Designing a nanobody against Phi92_gp024

The target was Phi92_gp024, represented by a short chain that may be a single domain of the protein.

Target sequence: MYKLYKGKDKFTGNTSGFYVTPRGVAVFDWIPGTPDREMISLVKLSEQEYTYGDITTFYSRAENPKLIAEWE

The site combined a helical face with an exposed strand and neighbouring loops. The binder was a nanobody (VHH) of 121 residues, with three variable loops, CDR1 to CDR3, carried on a framework.

Starting binder sequence: EVQLVESGGGLVQPGGSLRLSCAASGSGFDIVVSAWYRQAPGKGRELVAGINAGGSTHYADSVKGRFTISRDNAKNTLYLQMNSLRPEDTAVYYCAFFVKRGGSYYLSTYWGQGTLVTVSS

The two are predicted to dock like this:
């Protein structure tokens, strides 16, 4: 199960994406003005290039995360 | 520090072509995704094309078949070849690099200043 969240990043104070996967969590800046559909496409394009942190990274950094998309 | 410099914008007639370049400088980072965005007057910024480190690409439906994204790894330069240009392609074009440093799970985004493309008779 793969999930993409959008939310405030407690560490930076900015809007970030949180890509939650079986391998862990990748965190990235949410690009201003980018539609959710296009961010999903960029995440899938980058899948094999991410470095993944522990799942606790999502719990500690994300404030009020909103699920944007999920897939298998 | 990562710095991005775009070039290649200009005025072109409908049906014409332009090639945009985005040169990246700096060290200590790995590029995960490079992308071109554009913003027309009075509109939001939209994704045009992206390319990952392995060379896989993505294009917005509105440019598919007309635009080609590519990069030169030796020069750390991102390109956008724009063919069959239309008036609706008129926009400021921005390059964006999503980079990681070391083994970090966090990707930072860097933007260029933008280069204007005007497609008009």
């Amino acid at each position: 199960m793969y999930k993409l969240y959008k939310g405030k990043d407690k560490f930076t104070g900015n809007t970030s994406g949180f890509y939650v996967t079986p391998r862990g969590v990748a965190v990235f800046d949410w690009i201003p003005g980018t539609p959710d559909r296009e961010m999903i496409s960029l995440v899938k394009l980058s899948e094999q290039e991410y470095t993944y942190g522990d799942i606790t990274t999502f719990y500690s950094r994300a404030e009020n995360p909103k699920l944007i998309a999920e897939w298998e | 520090e990562v710095q991005l410099v775009e070039s290649g914008g200009g005025l072109v007639q409908p049906g014409g072509s332009l090639r945009l370049s985005c040169a990246a400088s700096g060290s200590g980072f790995d590029i995960v995704v490079s992308a071109w965005y554009r913003q027309a007057p009075g509109k939001g910024r939209e994704l045009v094309a992206g390319i990952n480190a392995g060379g896989s690409t993505h294009y917005a439906d509105s440019v598919k078949g007309r635009f080609t994204i590519s990069r030169d790894n030796a020069k750390n330069t991102l390109y956008l070849q724009m063919n069959s240009l239309r008036p609706e392609d008129t926009a400021v074009y921005y390059c964006a690099f999503f980079v990681k440093r070391g083994g970090s799970y966090y990707l930072s985004t860097y933007w260029g200043q933008g280069t204007l493309v005007t497609v008009s008779s």

Residues are numbered sequentially along each chain, not by an antibody convention. All structures and binding outcomes described here were computed, and none came from an assay.

In the starting model, the binder's CDR3 lay along the target strand containing V27, F28 and D29, with binder Y105 and L107 hydrogen-bonded to target V27, backbone to backbone. CDR1 and CDR2 met the target helix around L45, S46 and E49, while the framework covered target I31, E38 and L42. Each candidate was made from the best design so far, called the parent, and compared with it.

Candidate 1. With G103A, the binder was expected to bind about as tightly as before. This CDR3 glycine only grazed target T51, and alanine did the same. The added methyl group apparently found nothing to pack against, and the starting design remained the parent.

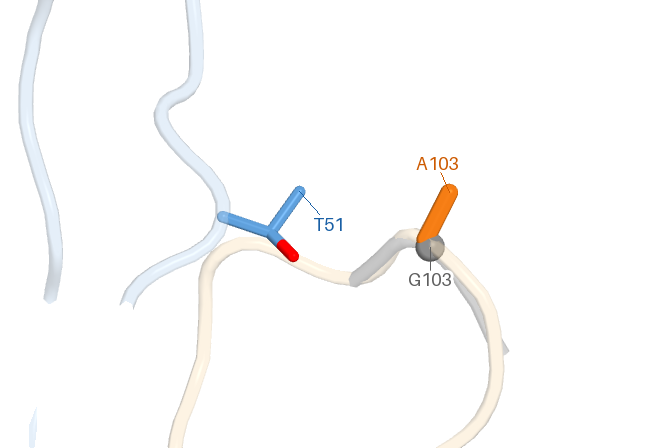
Binder edit G103A near target T51, with the old residue in gray, the new one in orange and the target in blue. The close-ups each come from a single predicted structure, whose polar contacts are dashed; a bond that most other predictions lack is treated as absent in the text.

Candidate 2. As a variant of the parent, F98W was a stronger predicted binder. Phenylalanine at this CDR3 position had rested against target I31. Tryptophan instead reached target F28, M39, L42, V43 and S46, and binder Y106 gained contact with target F28. The larger ring probably filled the mostly hydrophobic space between strand and helix more completely. F98W was carried forward.

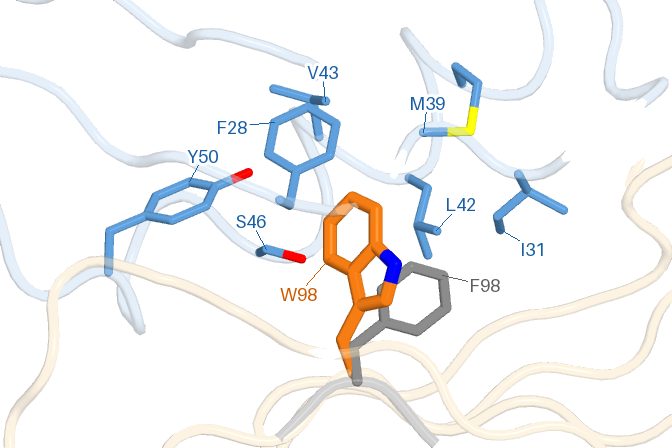
Binder edit F98W among target F28, I31, M39, L42, V43 and S46.

Candidate 3. The CDR3 edit Y106L was predicted to weaken binding to the target. Tyrosine had lain against target V27 and F28 and hydrogen-bonded to D29. Leucine kept only the V27 contact, and binder W98 lost touch with target V43. An aliphatic side chain seemed a poor substitute for a ring with a polar tip, and the edit was dropped.

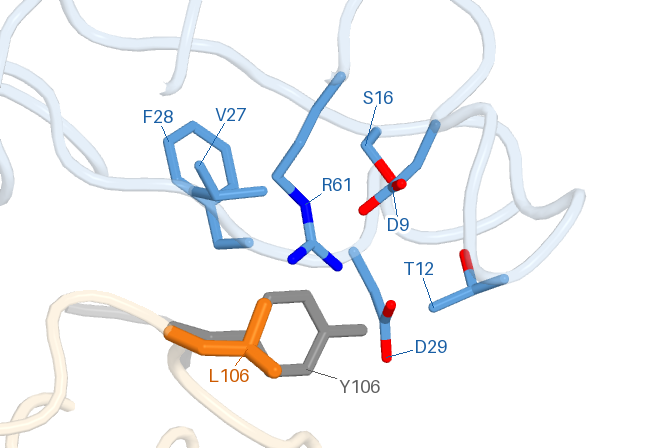
Binder edit Y106L with target V27, F28, D29 and R61.

Candidate 4. Relative to the parent, A53N with S104Q weakened the modelled association. In CDR2, asparagine pressed against target E49, which alanine had only brushed, while binder position 104 stayed at the fringe of target T51. Binder Y105 and Y106 gained packing against target T51 and D29, respectively, but Y105 lost its backbone hydrogen bond to target V27. Disturbed strand pairing may have outweighed the gains, though neither edit could be blamed alone. Both were discarded.

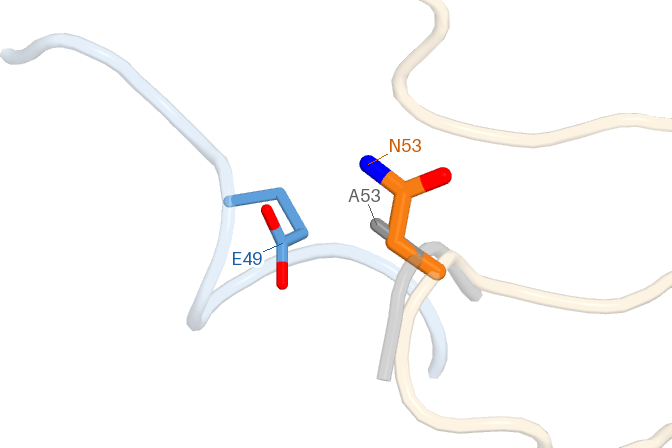
Binder edit A53N beside target E49.

Candidate 5. The short version for N52R: likely much worse binding. The CDR2 asparagine had sat against target L45 and hydrogen-bonded to its backbone. With arginine, no reliable bound arrangement emerged, so there were no new contacts to interpret. One possibility was that so long a side chain had no room against the helix. The parent was kept.

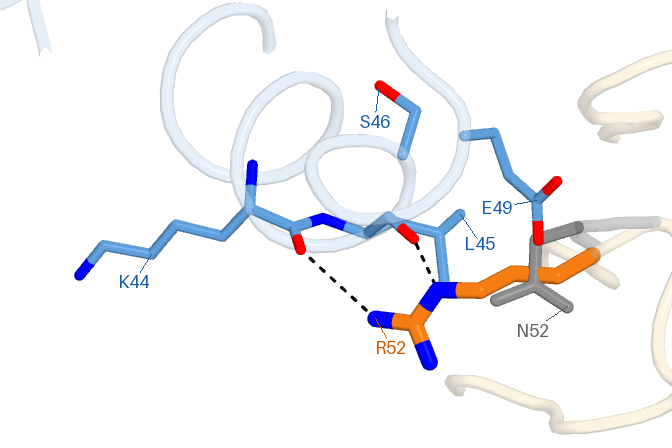
Binder edit N52R with target K44, L45, S46 and E49.

Candidate 6. With Y105H, the binder was expected to bind less tightly. Tyrosine had nestled among target V27, Y52, G53, T57 and R61, hydrogen-bonding to R61. Histidine preserved the backbone pairing and found a hydrogen bond to target T57, but gave up packing against V27 and all contact with R61. Binder W98 also lost target V43. The smaller ring probably spanned this surface less well, and tyrosine stayed.

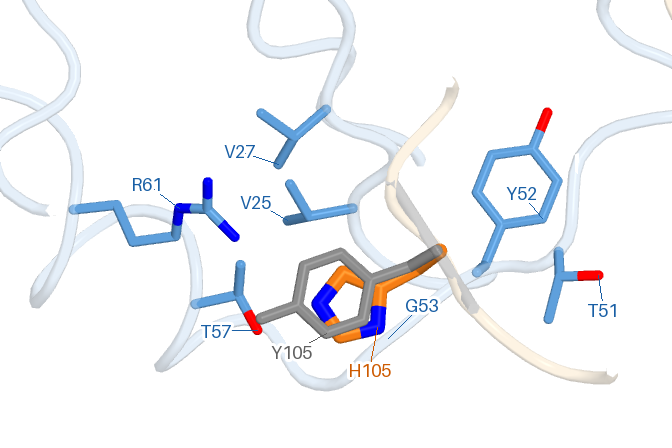
Binder edit Y105H among target V27, Y52, G53, T57 and R61.

Candidate 7. As a variant of the parent, A35F was computed to be a stronger binder. This CDR1 alanine had made no lasting contact with the target, whereas phenylalanine reached target I31 and L42. Binder H58 also gained a hydrogen bond to target E38, although binder W98 lost contact with target V43. The ring plausibly covered a hydrophobic patch that alanine was too short to reach. A35F joined F98W in the parent.

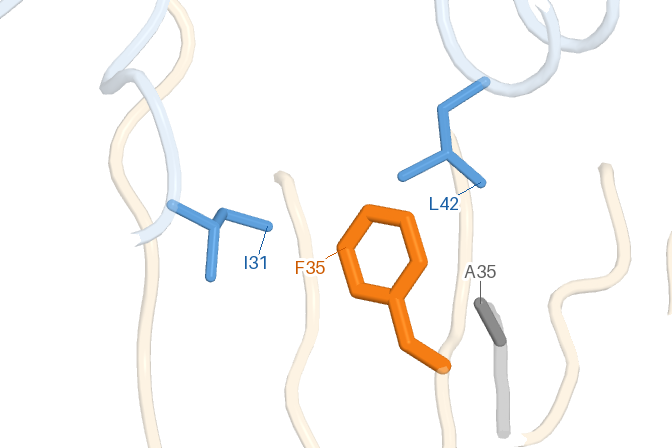
Binder edit A35F beside target I31 and L42.

Candidate 8. The paired CDR2 edits N52D and S56D were predicted to weaken binding. Binder D52 touched target L45 and S46, but lacked asparagine's hydrogen bond to the L45 backbone and sat close to the negatively charged target E49. Binder position 56 hardly met the target before or after. Nearby, binder V32 and A53 gained contact with target Y50 and E49, respectively, while binder V33 lost target S46. Charge repulsion was a plausible cost, but the edits were not tested separately. Neither was kept.

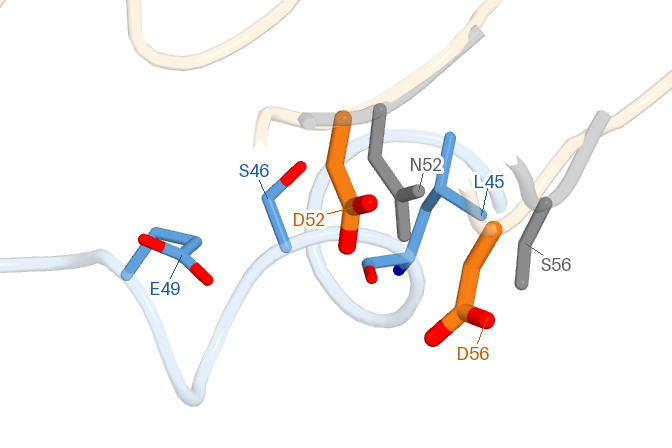
Binder edits N52D and S56D with target L45, S46 and E49.

Candidate 9. Relative to the parent, Y106S weakened the predicted association. Serine formed a hydrogen bond to target R61, but surrendered tyrosine's packing against target V27 and F28 and its bond to D29. A hydroxyl on a short side chain apparently could not make up for the ring's surface and reach. The parent was unchanged.

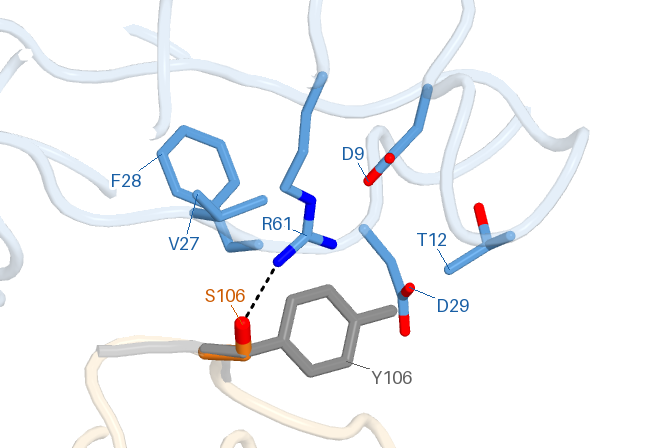
Binder edit Y106S with target V27, F28, D29 and R61.

Candidate 10. For Y105M, the short version was likely worse binding. Methionine retained the backbone bond to target V27 and lay against V27, G53 and T57, but no longer met target Y52 or R61. Histidine had also lost R61, which suggested that tyrosine's reach across this patch mattered in addition to the backbone pairing. The edit was set aside.

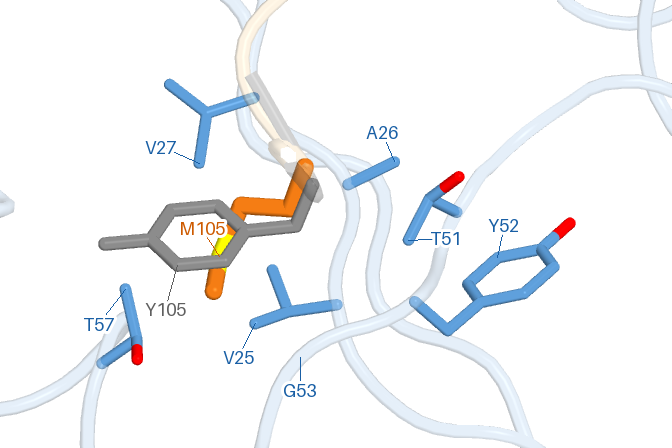
Binder edit Y105M among target V27, Y52, G53 and T57.

Candidate 11. With Y106V, the binder was expected to bind less tightly. Valine merely skimmed target V27 and R61, without tyrosine's packing or its hydrogen bond to target D29. Binder T109 also lost its backbone bond to D29. Valine generally suits strands, but here it was probably too short to replace the aromatic side chain. Tyrosine was retained.

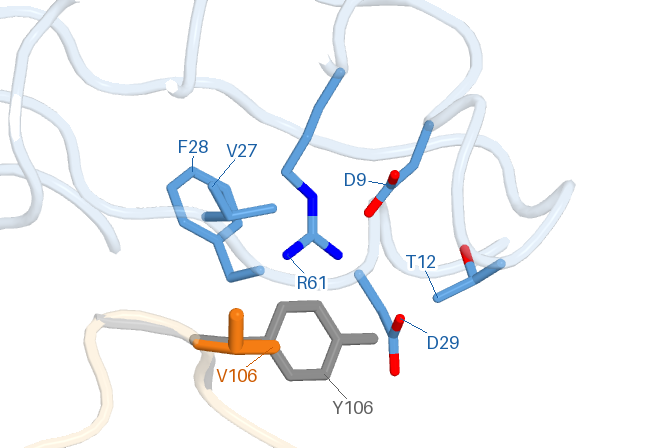
Binder edit Y106V with target V27, F28, D29 and R61.

Candidate 12. As a variant of the parent, Y106S with L107T was a weaker predicted binder. Serine again traded tyrosine's contacts for a hydrogen bond to target R61. Threonine kept leucine's backbone bond to target V27 and its contact with F28, but lost target Y50. Binder V32 and V33 picked up target Y50 and L45, respectively. Since Y106S alone had already been unfavorable, the effect of L107T remained uncertain. Both edits were dropped.

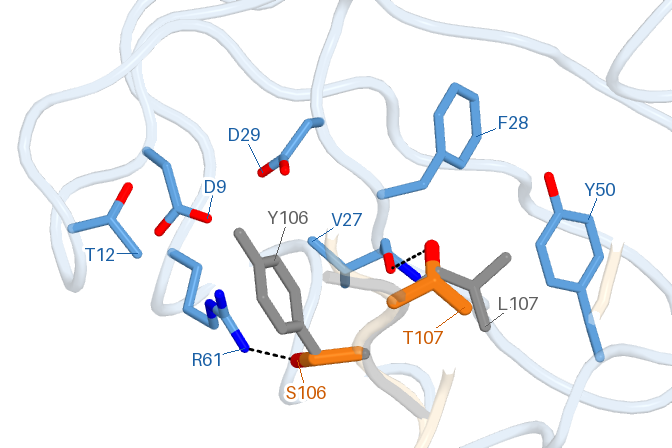
Binder edits Y106S and L107T with target V27, F28, D29, Y50 and R61.

Candidate 13. The CDR3 edit G103Y was predicted to leave binding essentially as it was. Despite its bulk, tyrosine made only the glancing contact with target T51 that glycine had made. Together with the alanine result, this suggested that a side chain here pointed largely into solvent. The parent kept its glycine.

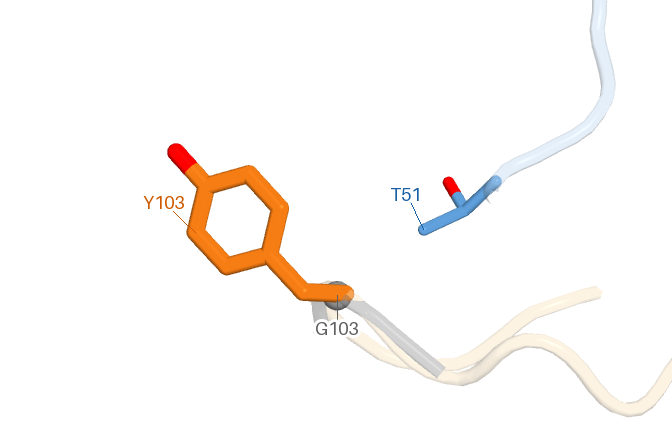
Binder edit G103Y near target T51.

Candidate 14. Relative to the parent, W98I weakened the computed association. Tryptophan in this parent touched target F28, I31, M39 and L42, whereas isoleucine reached only L42. Binder Y106 also lost target F28. New contacts from binder V32 to target Y50 and from binder A53 to target E49 evidently did not compensate. Like phenylalanine, isoleucine seemed too small for this space, and tryptophan stayed.

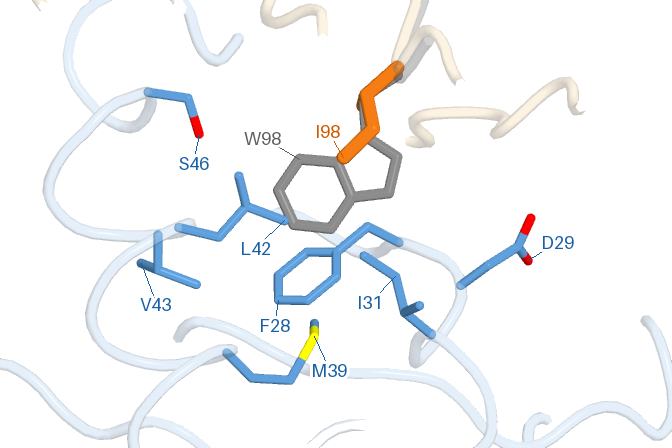
Binder edit W98I among target F28, I31, M39 and L42.

Candidate 15. The short version for N52G: likely much better binding. Glycine gave up asparagine's hydrogen bond and packing at target L45 and scarcely touched the helix itself. However, binder V32 and A53 both gained backbone hydrogen bonds to target S46, and V32 met target Y50. Binder V33 lost target S46, and binder W98 lost target I31 and L42. Removing the side chain probably let CDR1 and CDR2 settle against the helix, a reading that also fitted the arginine and aspartate results. A residue could thus make reasonable contacts while obstructing better ones. N52G was carried forward.

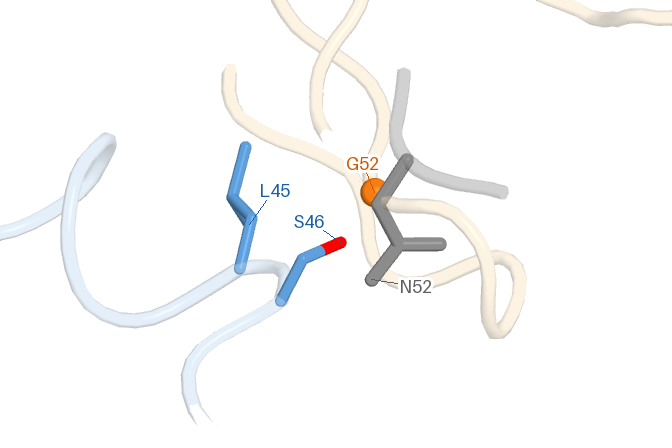
Binder edit N52G beside target L45 and S46.

Candidate 16. With A53T and T109S, the binder was expected to bind more tightly. Binder T53 kept alanine's backbone bond to target S46. Binder T109 had leaned on target I31, whereas serine lay against target D29 and bonded to it through both backbone and side chain. Binder W98 and L107 gained hydrogen bonds to the D29 backbone, W98 regained target I31, and binder V32 lost target E49. Closer pairing along the strand may have explained the gain, but neither edit was isolated. Both entered the parent.

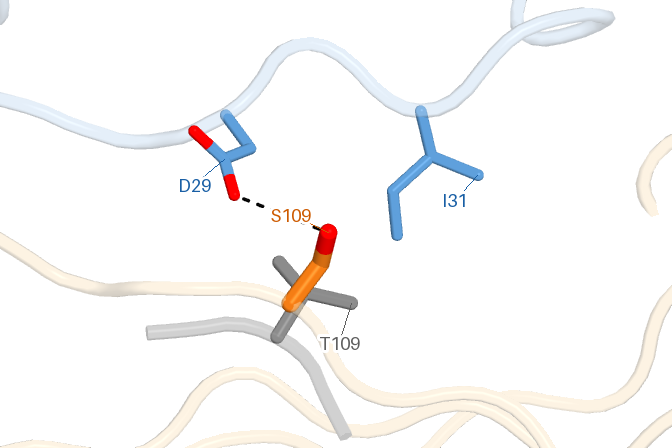
Binder edit T109S beside target D29 and I31.

Candidate 17. As a variant of the parent, G52N with S109R was a far weaker predicted binder. Asparagine recovered its contacts with target L45, but binder V32 and T53 lost their backbone bonds to target S46 and engaged target E49 instead. V32 also left target Y50, while binder V33 returned to S46. Arginine lost serine's side-chain bond to target D29, though it reached target I31, P32 and the W30 backbone. The changes at the helix largely reversed candidate 15, making G52N the likelier cause, but the share of S109R was unknown. Neither edit was kept.

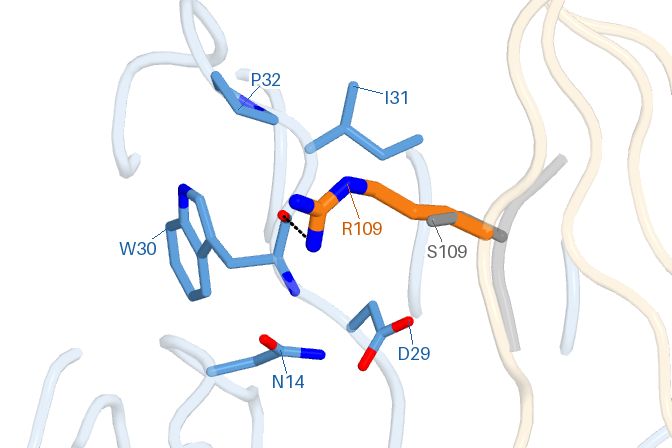
Binder edit S109R with target D29, W30, I31 and P32.

The best design overall was candidate 16, carrying A35F, N52G, A53T, F98W and T109S. It was predicted to bind far better than the starting design, and its interface was modelled with confidence.

Final binder sequence: EVQLVESGGGLVQPGGSLRLSCAASGSGFDIVVSFWYRQAPGKGRELVAGIGTGGSTHYADSVKGRFTISRDNAKNTLYLQMNSLRPEDTAVYYCAFWVKRGGSYYLSSYWGQGTLVTVSS

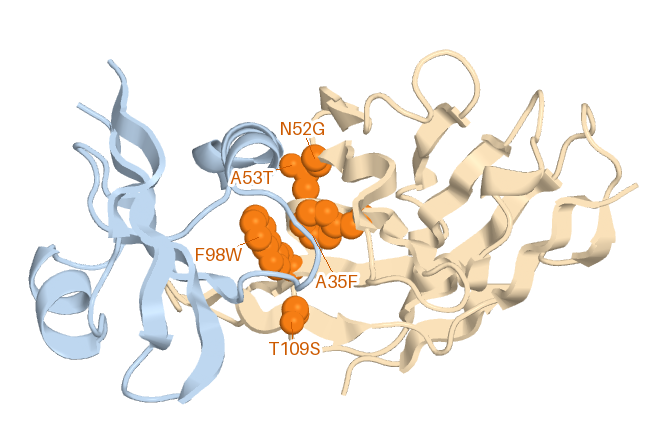
The whole final complex, with the target in pale blue, the binder in pale orange and side chains that differ from the start as orange spheres.

Along the target strand, the predictions favored a CDR3 that paired its backbone with target V27 and D29, through binder Y105 and L107. Tyrosine did better than every replacement tried at binder positions 105 and 106, probably because it combined a broad ring with a hydroxyl able to reach target R61 or D29. Between strand and helix, large aromatic side chains were favored: binder W98 against target F28, I31, M39 and V43, and binder F35 against target I31 and L42. Binder Y37, L47, H58, K100 and W111 also contacted the target, but were never varied.

At the helix, the predictions favored glycine at binder position 52, which apparently allowed backbone hydrogen bonds from binder positions 32 and 53 to target S46. Binder T53 and S109 were favored as a pair, while position 103 was indifferent to the edits tried. The predictions argued against smaller side chains at binder positions 98, 105 and 106, against bulk at position 52 and, more tentatively, against negative charge near target E49 or any disturbance of the strand pairing.